Student: The target is an RNA polymerase sigma-70 factor from Bacteroidota: MGNYSNDFLLHELKNGQERAFDYIFRKYYKGLCAQAISYISDMDAAQNQVQECFIKFWEKRSELNEIQNLAGYLSFMVRNQCIDYLRKEKVIAKAHDSELNRSVSENSTENELLVHEFEEKLVVALSNLPERCRMAFEYSRFENHTYPEIAKKMNISVKAVEALVGRALKSLRTELKDYLPLLLLFLRMM

The starting minibinder is: MEEFADAFANGDFDRDDLSDLVDFIPDSDDGNDEVRILLIRFVYLFYLVFGNDDDDRRRRRRR

Predicted complex (target, then binder):
Amino acid sequence: MGNYSNDFLLHELKNGQERAFDYIFRKYYKGLCAQAISYISDMDAAQNQVQECFIKFWEKRSELNEIQNLAGYLSFMVRNQCIDYLRKEKVIAKAHDSELNRSVSENSTENELLVHEFEEKLVVALSNLPERCRMAFEYSRFENHTYPEIAKKMNISVKAVEALVGRALKSLRTELKDYLPLLLLFLRMM
Amino acid sequence: MEEFADAFANGDFDRDDLSDLVDFIPDSDDGNDEVRILLIRFVYLFYLVFGNDDDDRRRRRRR
Repeated sequence: MGNYSNDFLLHELKNGQERAFDYIFRKYYKGLCAQAISYISDMDAAQNQVQECFIKFWEKRSELNEIQNLAGYLSFMVRNQCIDYLRKEKVIAKAHDSELNRSVSENSTENELLVHEFEEKLVVALSNLPERCRMAFEYSRFENHTYPEIAKKMNISVKAVEALVGRALKSLRTELKDYLPLLLLFLRMM
Repeated sequence: MEEFADAFANGDFDRDDLSDLVDFIPDSDDGNDEVRILLIRFVYLFYLVFGNDDDDRRRRRRR
């Protein structure tokens, strides 16, 4: 019994079934943590934000409207939670003034340079995309909108969104394919 | 790890694979997880470009 439909899971969740919540948590928690870590470099803080998202998700389960993309919905919650965390952290850091300036010039390790280089290449590859392709990709991947939501935002059809995202992915994958062997090497070192 | 590498190479890396990979990365020490954090960040950024999200998975499943 592999996958339950989102409609079934949400129905069970609205009825207070803890097993549906547990299933959703087990399925999504670690991927959402990876997302949070991409925002927040403190592992414990990132995990806490994801946990807070699941607490809110459970608490509002009876008020949830129809959700067509559960993964997208959860990713959107995590993104907003992480942004709020970072905003609050900036306020706290300013209150402490220069005591928090240990901010460091990082020691550039081989791995850190690799990740930074990939990020720069991604930014450049995005800037080389036609504007609408880039917008559709960013809405889909960075802002976690579903294709129907993107279609509304851009005032185009869902098919057009699919075409734009597909073109963006093809271009980005061509530009960044040389980093796949480096990622695989990095994974093997672990 | 070769399973994850194969999934990326074949374009089959999805959100379930992302979750499994994060779980597979060993918890290191009490002190500093810099390498682990960098790897997770790299994997996530790679997933955004090379991964197969829910909308892509639905279409792929129909072939």

All structures and binding effects here are model predictions, not experimental findings.

If I37M and F50Y were the only differences from the starting binder, would binding remain the same?

Tutor: No, it is predicted to decrease, and neither is kept. In helix 3, binder I37 lies against target I37, S41 and M43, and binder F50 against target R173, L176 and K177. The mutant cannot be placed reliably, so the cause is unclear.

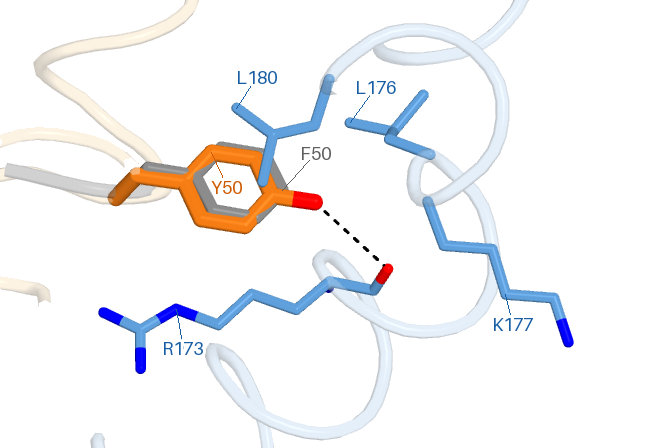
F50Y near target R173, L176, K177 and L180, with the old side chain gray, the new one orange and target residues blue. Dashes in these pictures mark polar contacts in a single prediction; the text counts only contacts that most of the models share.

Student: What would you expect R41K with R59I to do to binding, if anything?

Tutor: Probably strengthen it, so this becomes the running best. Binder K41 keeps the salt bridge to target E119 but loses arginine's hydrogen bond to the target's S38 backbone. In helix 4, I59 gives up a salt bridge to target E162. These contacts don't explain the gain.

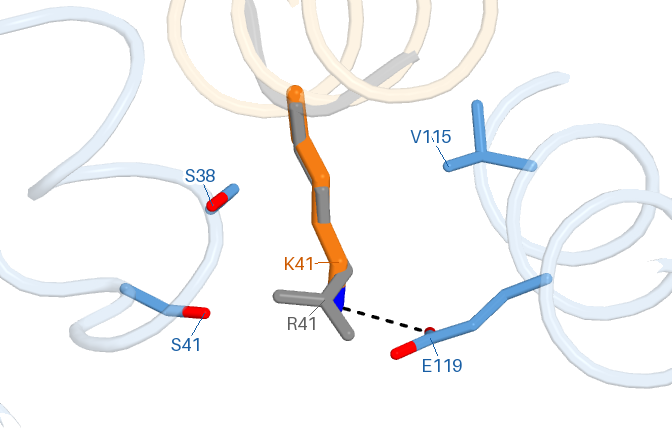
R41K near target S38, V115 and E119.

Student: Is this binder improved by E34V and F46R?

Tutor: It appears not; predicted binding worsens greatly, with no dependable pose. Removing binder E34 should ease repulsion from target E112, but R46 brings charge to where phenylalanine meets target F118, Y179, L180 and L183. That seems the likelier problem.

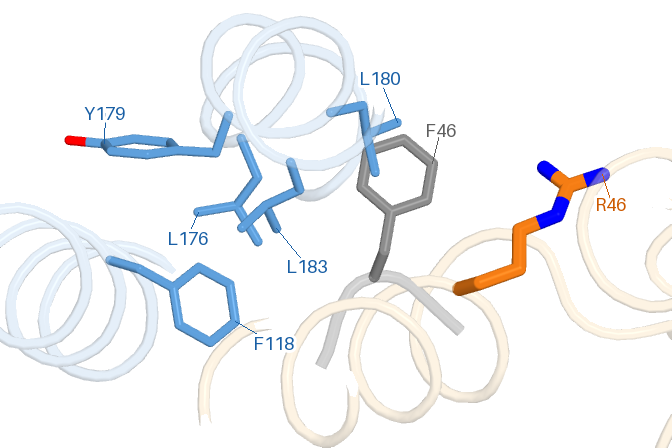
F46R near target F118, Y179, L180 and L183.

Student: Is binding enhanced by F42A with F46M?

Tutor: Yes, enhanced in the model, and both join the running best. Binder A42 retains only target V115 and F186 from phenylalanine's broad contact, while M46 meets target L183 and L187. The pose shifts, bringing helix 1's A5 against target L187 and R188. Perhaps slimmer side chains let the binder settle differently.

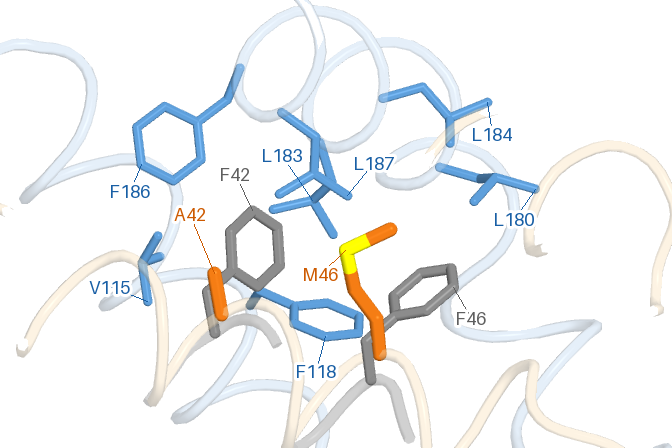
F42A and F46M near target V115, L183, F186 and L187.

Student: Do A42V and F50D make this a weaker binder?

Tutor: Yes, much weaker by prediction, with its placement uncertain. Aspartate replaces a ring resting on target F118, L176 and L180, a poor setting for charge. Valine might also crowd target V115 and F186.

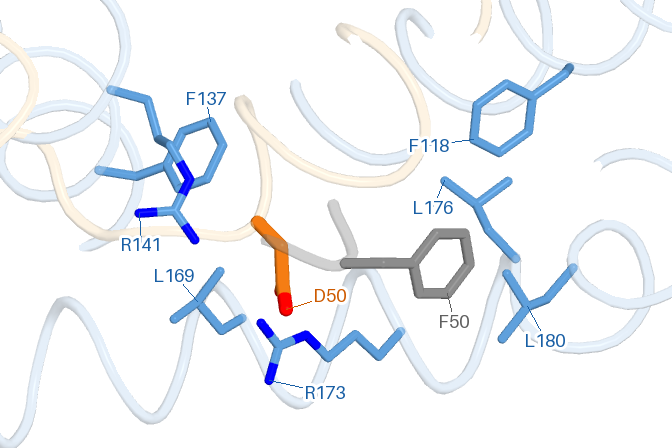
F50D laid onto the earlier pose, near target F118, R173, L176 and L180.

Student: Tighter or looser binding after E2Q and L38I?

Tutor: Neither, the model suggests, so the running best stands. Binder Q2 still touches target R188, without the salt bridge. Binder I38 loses target N111 but keeps E112, V115 and F186, apparently enough.

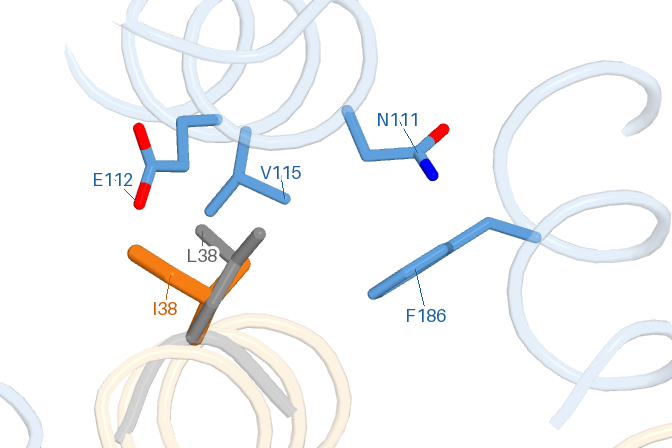
L38I near target N111, E112, V115 and F186.

Student: With P26R and D56E as the only differences, would binding stay the same?

Tutor: No, it is predicted to increase, and both are carried forward. Binder E56 keeps aspartate's salt bridge to target R141 and hydrogen bond to Y147, and also reaches target S140 and L169. Helix 2's R26 only grazes target M43, so glutamate's extra length is the more plausible help, though it is not isolated.

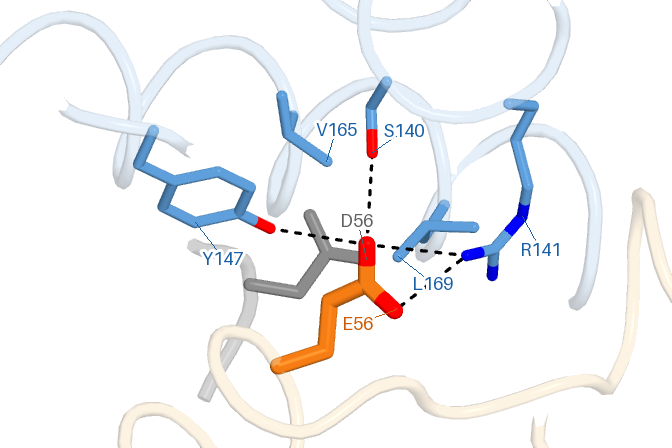
D56E near target S140, R141, Y147 and L169.

Student: What would you expect from A5W with F50E?

Tutor: Probably far weaker binding; no convincing complex emerges. Another acid replaces binder F50 in its largely hydrophobic site, while tryptophan may be too bulky where alanine meets target L187 and R188.

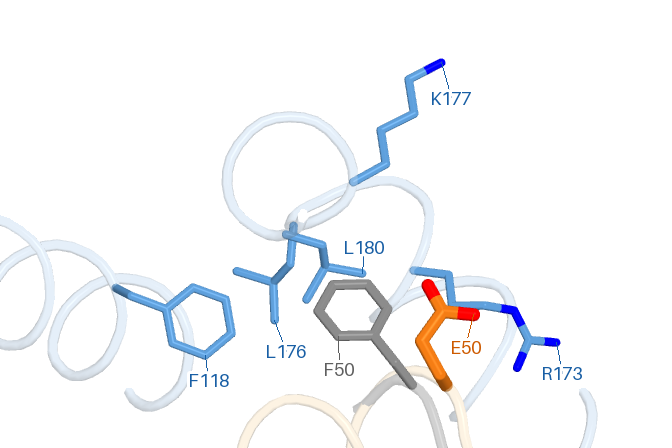
F50E near target F118, R173, L176 and L180.

Student: Do A9I and E56Q improve the binder?

Tutor: It appears not; predicted binding hardly changes, and neither is kept. Helix 1's I9 sits more fully against target L184. Binder Q56 swaps the salt bridge to target R141 for a hydrogen bond and keeps Y147 and L169, so reach may matter more than charge here.

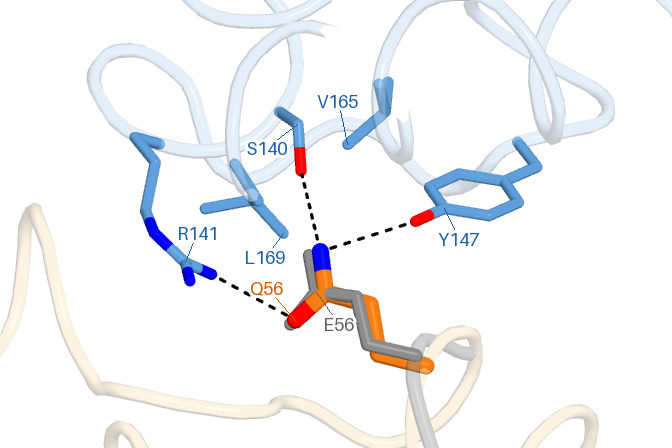
E56Q near target R141, Y147 and L169.

Student: Is binding enhanced by R26M with L38F?

Tutor: No, sharply diminished in the prediction. Binder M26 picks up target K30 and Q47, but F38 retains only target E112, losing N111, V115 and F186. The ring may not fit where leucine does.

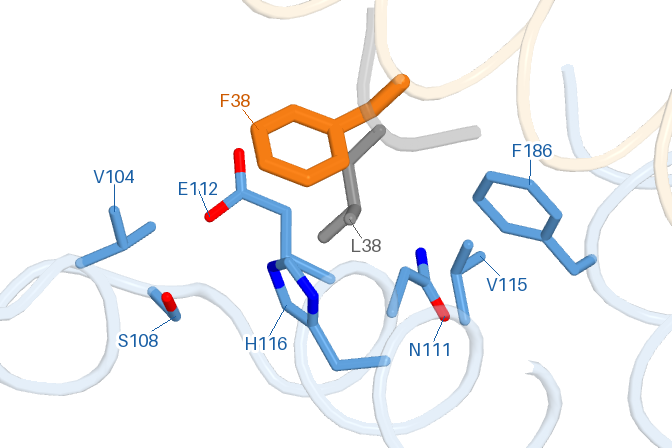
L38F near target N111, E112, V115 and F186.

Student: Might R15Q with M46I make it a weaker binder?

Tutor: Yes, a far weaker one, as modelled. Helix 2's Q15 still hydrogen-bonds to target N144 but no longer to the S140 backbone. Binder I46 keeps target L183 and trades L184 for L187, while binder A42 loses target V115. Branching may seat the helix less well, though either mutation could be responsible.

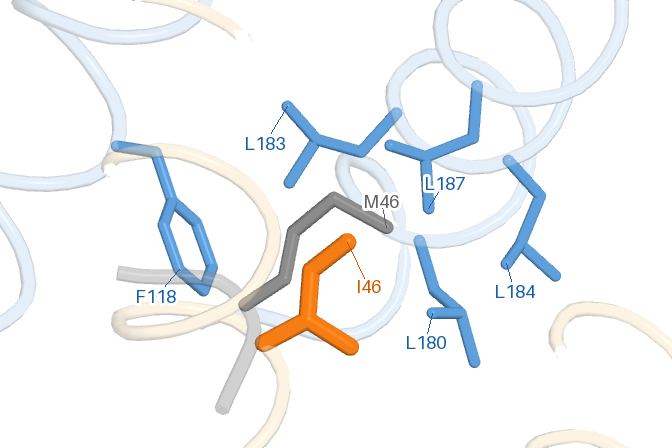
M46I near target L183, L184 and L187.

Student: Tighter or looser after L38T and I40L?

Tutor: Neither, by prediction, and the running best stays. Binder T38 keeps target E112, V115 and F186 and adds a hydrogen bond to R87. Binder I40 only brushes target I37, and leucine makes no lasting contact, so little seems at stake there.

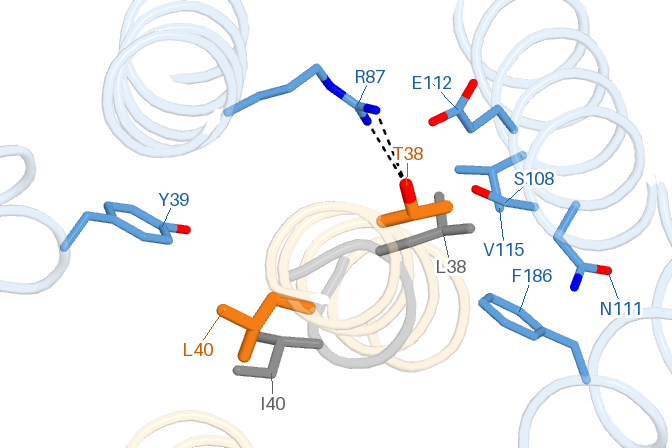
L38T and I40L, with target R87, E112, V115 and F186.

Student: If only L39H and M46K changed, would binding remain the same?

Tutor: No, the model expects a steep decrease and finds no reliable pose. Binder L39 covers target F186, L187 and M190, and binder M46 meets target L183 and L184. Both become more polar, and lysine recalls the earlier arginine at 46.

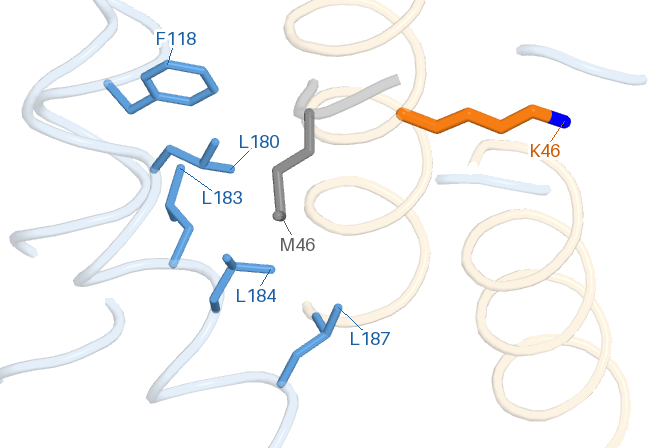
M46K laid onto the earlier pose, near target L183, L184 and L187.

Student: What should A9E with R26M do to binding?

Tutor: Probably nothing, so neither is kept. Binder E9 gains a salt bridge to target R188 as binder D6 loses its own, and M26 touches target Q47. Since R26M seems tolerated here, L38F is the likelier cause of the earlier drop.

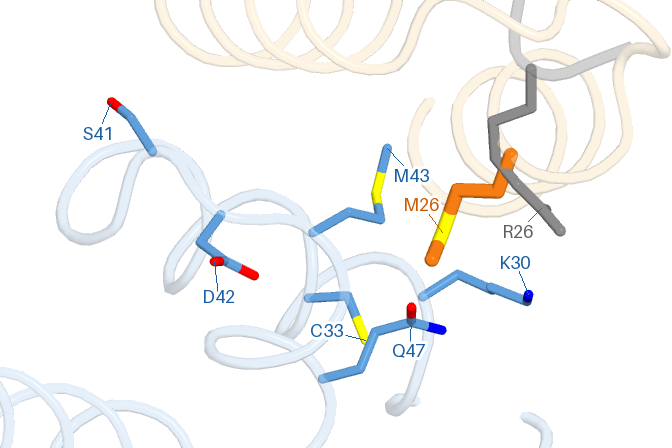
R26M near target K30, M43 and Q47.

Student: Is the binder improved by L39P and G51D?

Tutor: It appears not; predicted binding worsens drastically, and the pose is unresolved. Proline could disrupt helix 3 beside target F186 and L187. Binder G51, in the following loop, makes backbone hydrogen bonds to target R141 and R173, which may require glycine's flexibility.

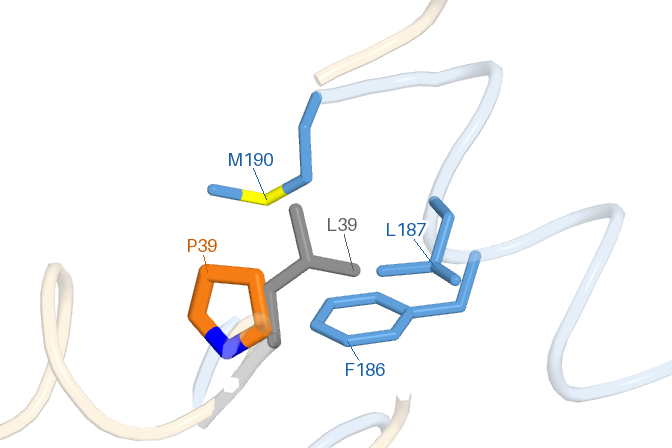
L39P near target F186, L187 and M190.

Student: Is binding enhanced by L39K with N52I?

Tutor: Yes, the model has it enhanced, giving a new running best. Binder K39 still lies along target F186 and L187 and adds a hydrogen bond to the M189 backbone, plausibly using both its hydrocarbon stem and its amine. In the loop, I52 loses asparagine's hydrogen bond to target R173, but binder E56 now forms a salt bridge there. The credit cannot be divided.

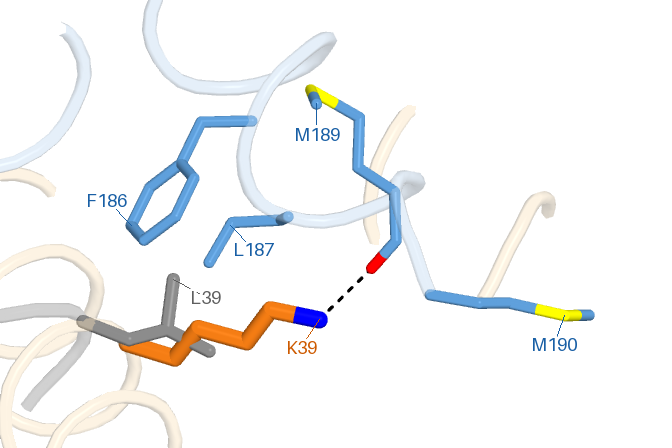
L39K near target F186, L187 and M189.

Student: Do D30S and F50W make it a weaker binder?

Tutor: Not weaker, just about equivalent in the prediction, and neither is kept. The binder's loop residue S30 only skims target M190. Binder W50 keeps target F118, R173, L176 and L180, exchanging K177 for Y179 and L183, so a larger ring seems to fit.

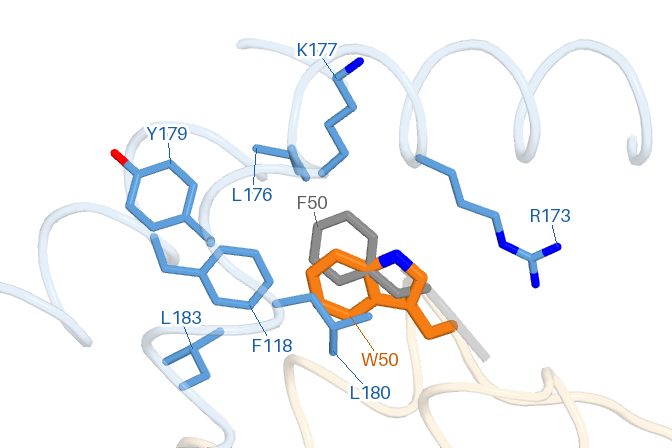
F50W near target F118, L176, Y179, L180 and L183.

Student: Which design is best overall, and what does this target want?

Tutor: The best carries P26R, L39K, R41K, F42A, F46M, N52I, D56E and R59I. It is predicted to bind far better than the start, with a confidently modelled interface.

Its sequence is: MEEFADAFANGDFDRDDLSDLVDFIRDSDDGNDEVRILKIKAVYLMYLVFGIDDDERRIRRRR

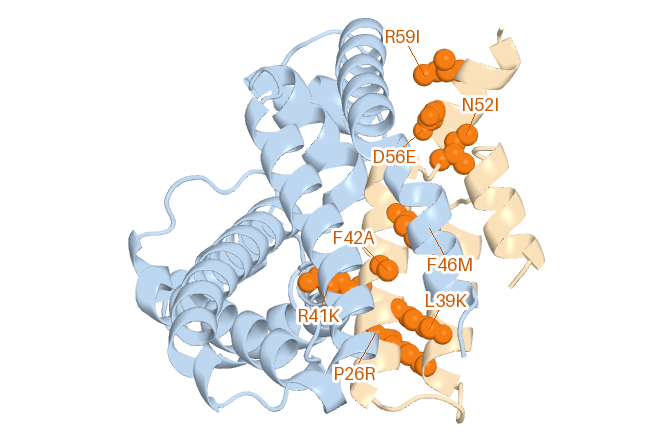
The final complex, with the target pale blue, the binder pale orange and side chains differing from the start as orange spheres.

Tutor: The predictions favor a hydrophobic face on binder helix 3, with L45, V49 and phenylalanine or tryptophan at 50 around target F118. They favor flexible methionine at 46 against target L183, L184 and L187, and small alanine at 42. Leucine, isoleucine or threonine suits 38, beside target V115 and F186.

Around that face, they favor long polar side chains on the binder: K39 reaching the target's M189 backbone, K41 pairing with target E119, and glutamate or glutamine at 56 by target R141. Binder G51 adds backbone hydrogen bonds to target R141 and R173.

Mutations always come in pairs here, so the warnings are inferences. The predictions disfavor positive charge at binder position 46 and negative charge at 50, and less certainly isoleucine at 46, tyrosine at 50, phenylalanine at 38, proline at 39 and replacing G51.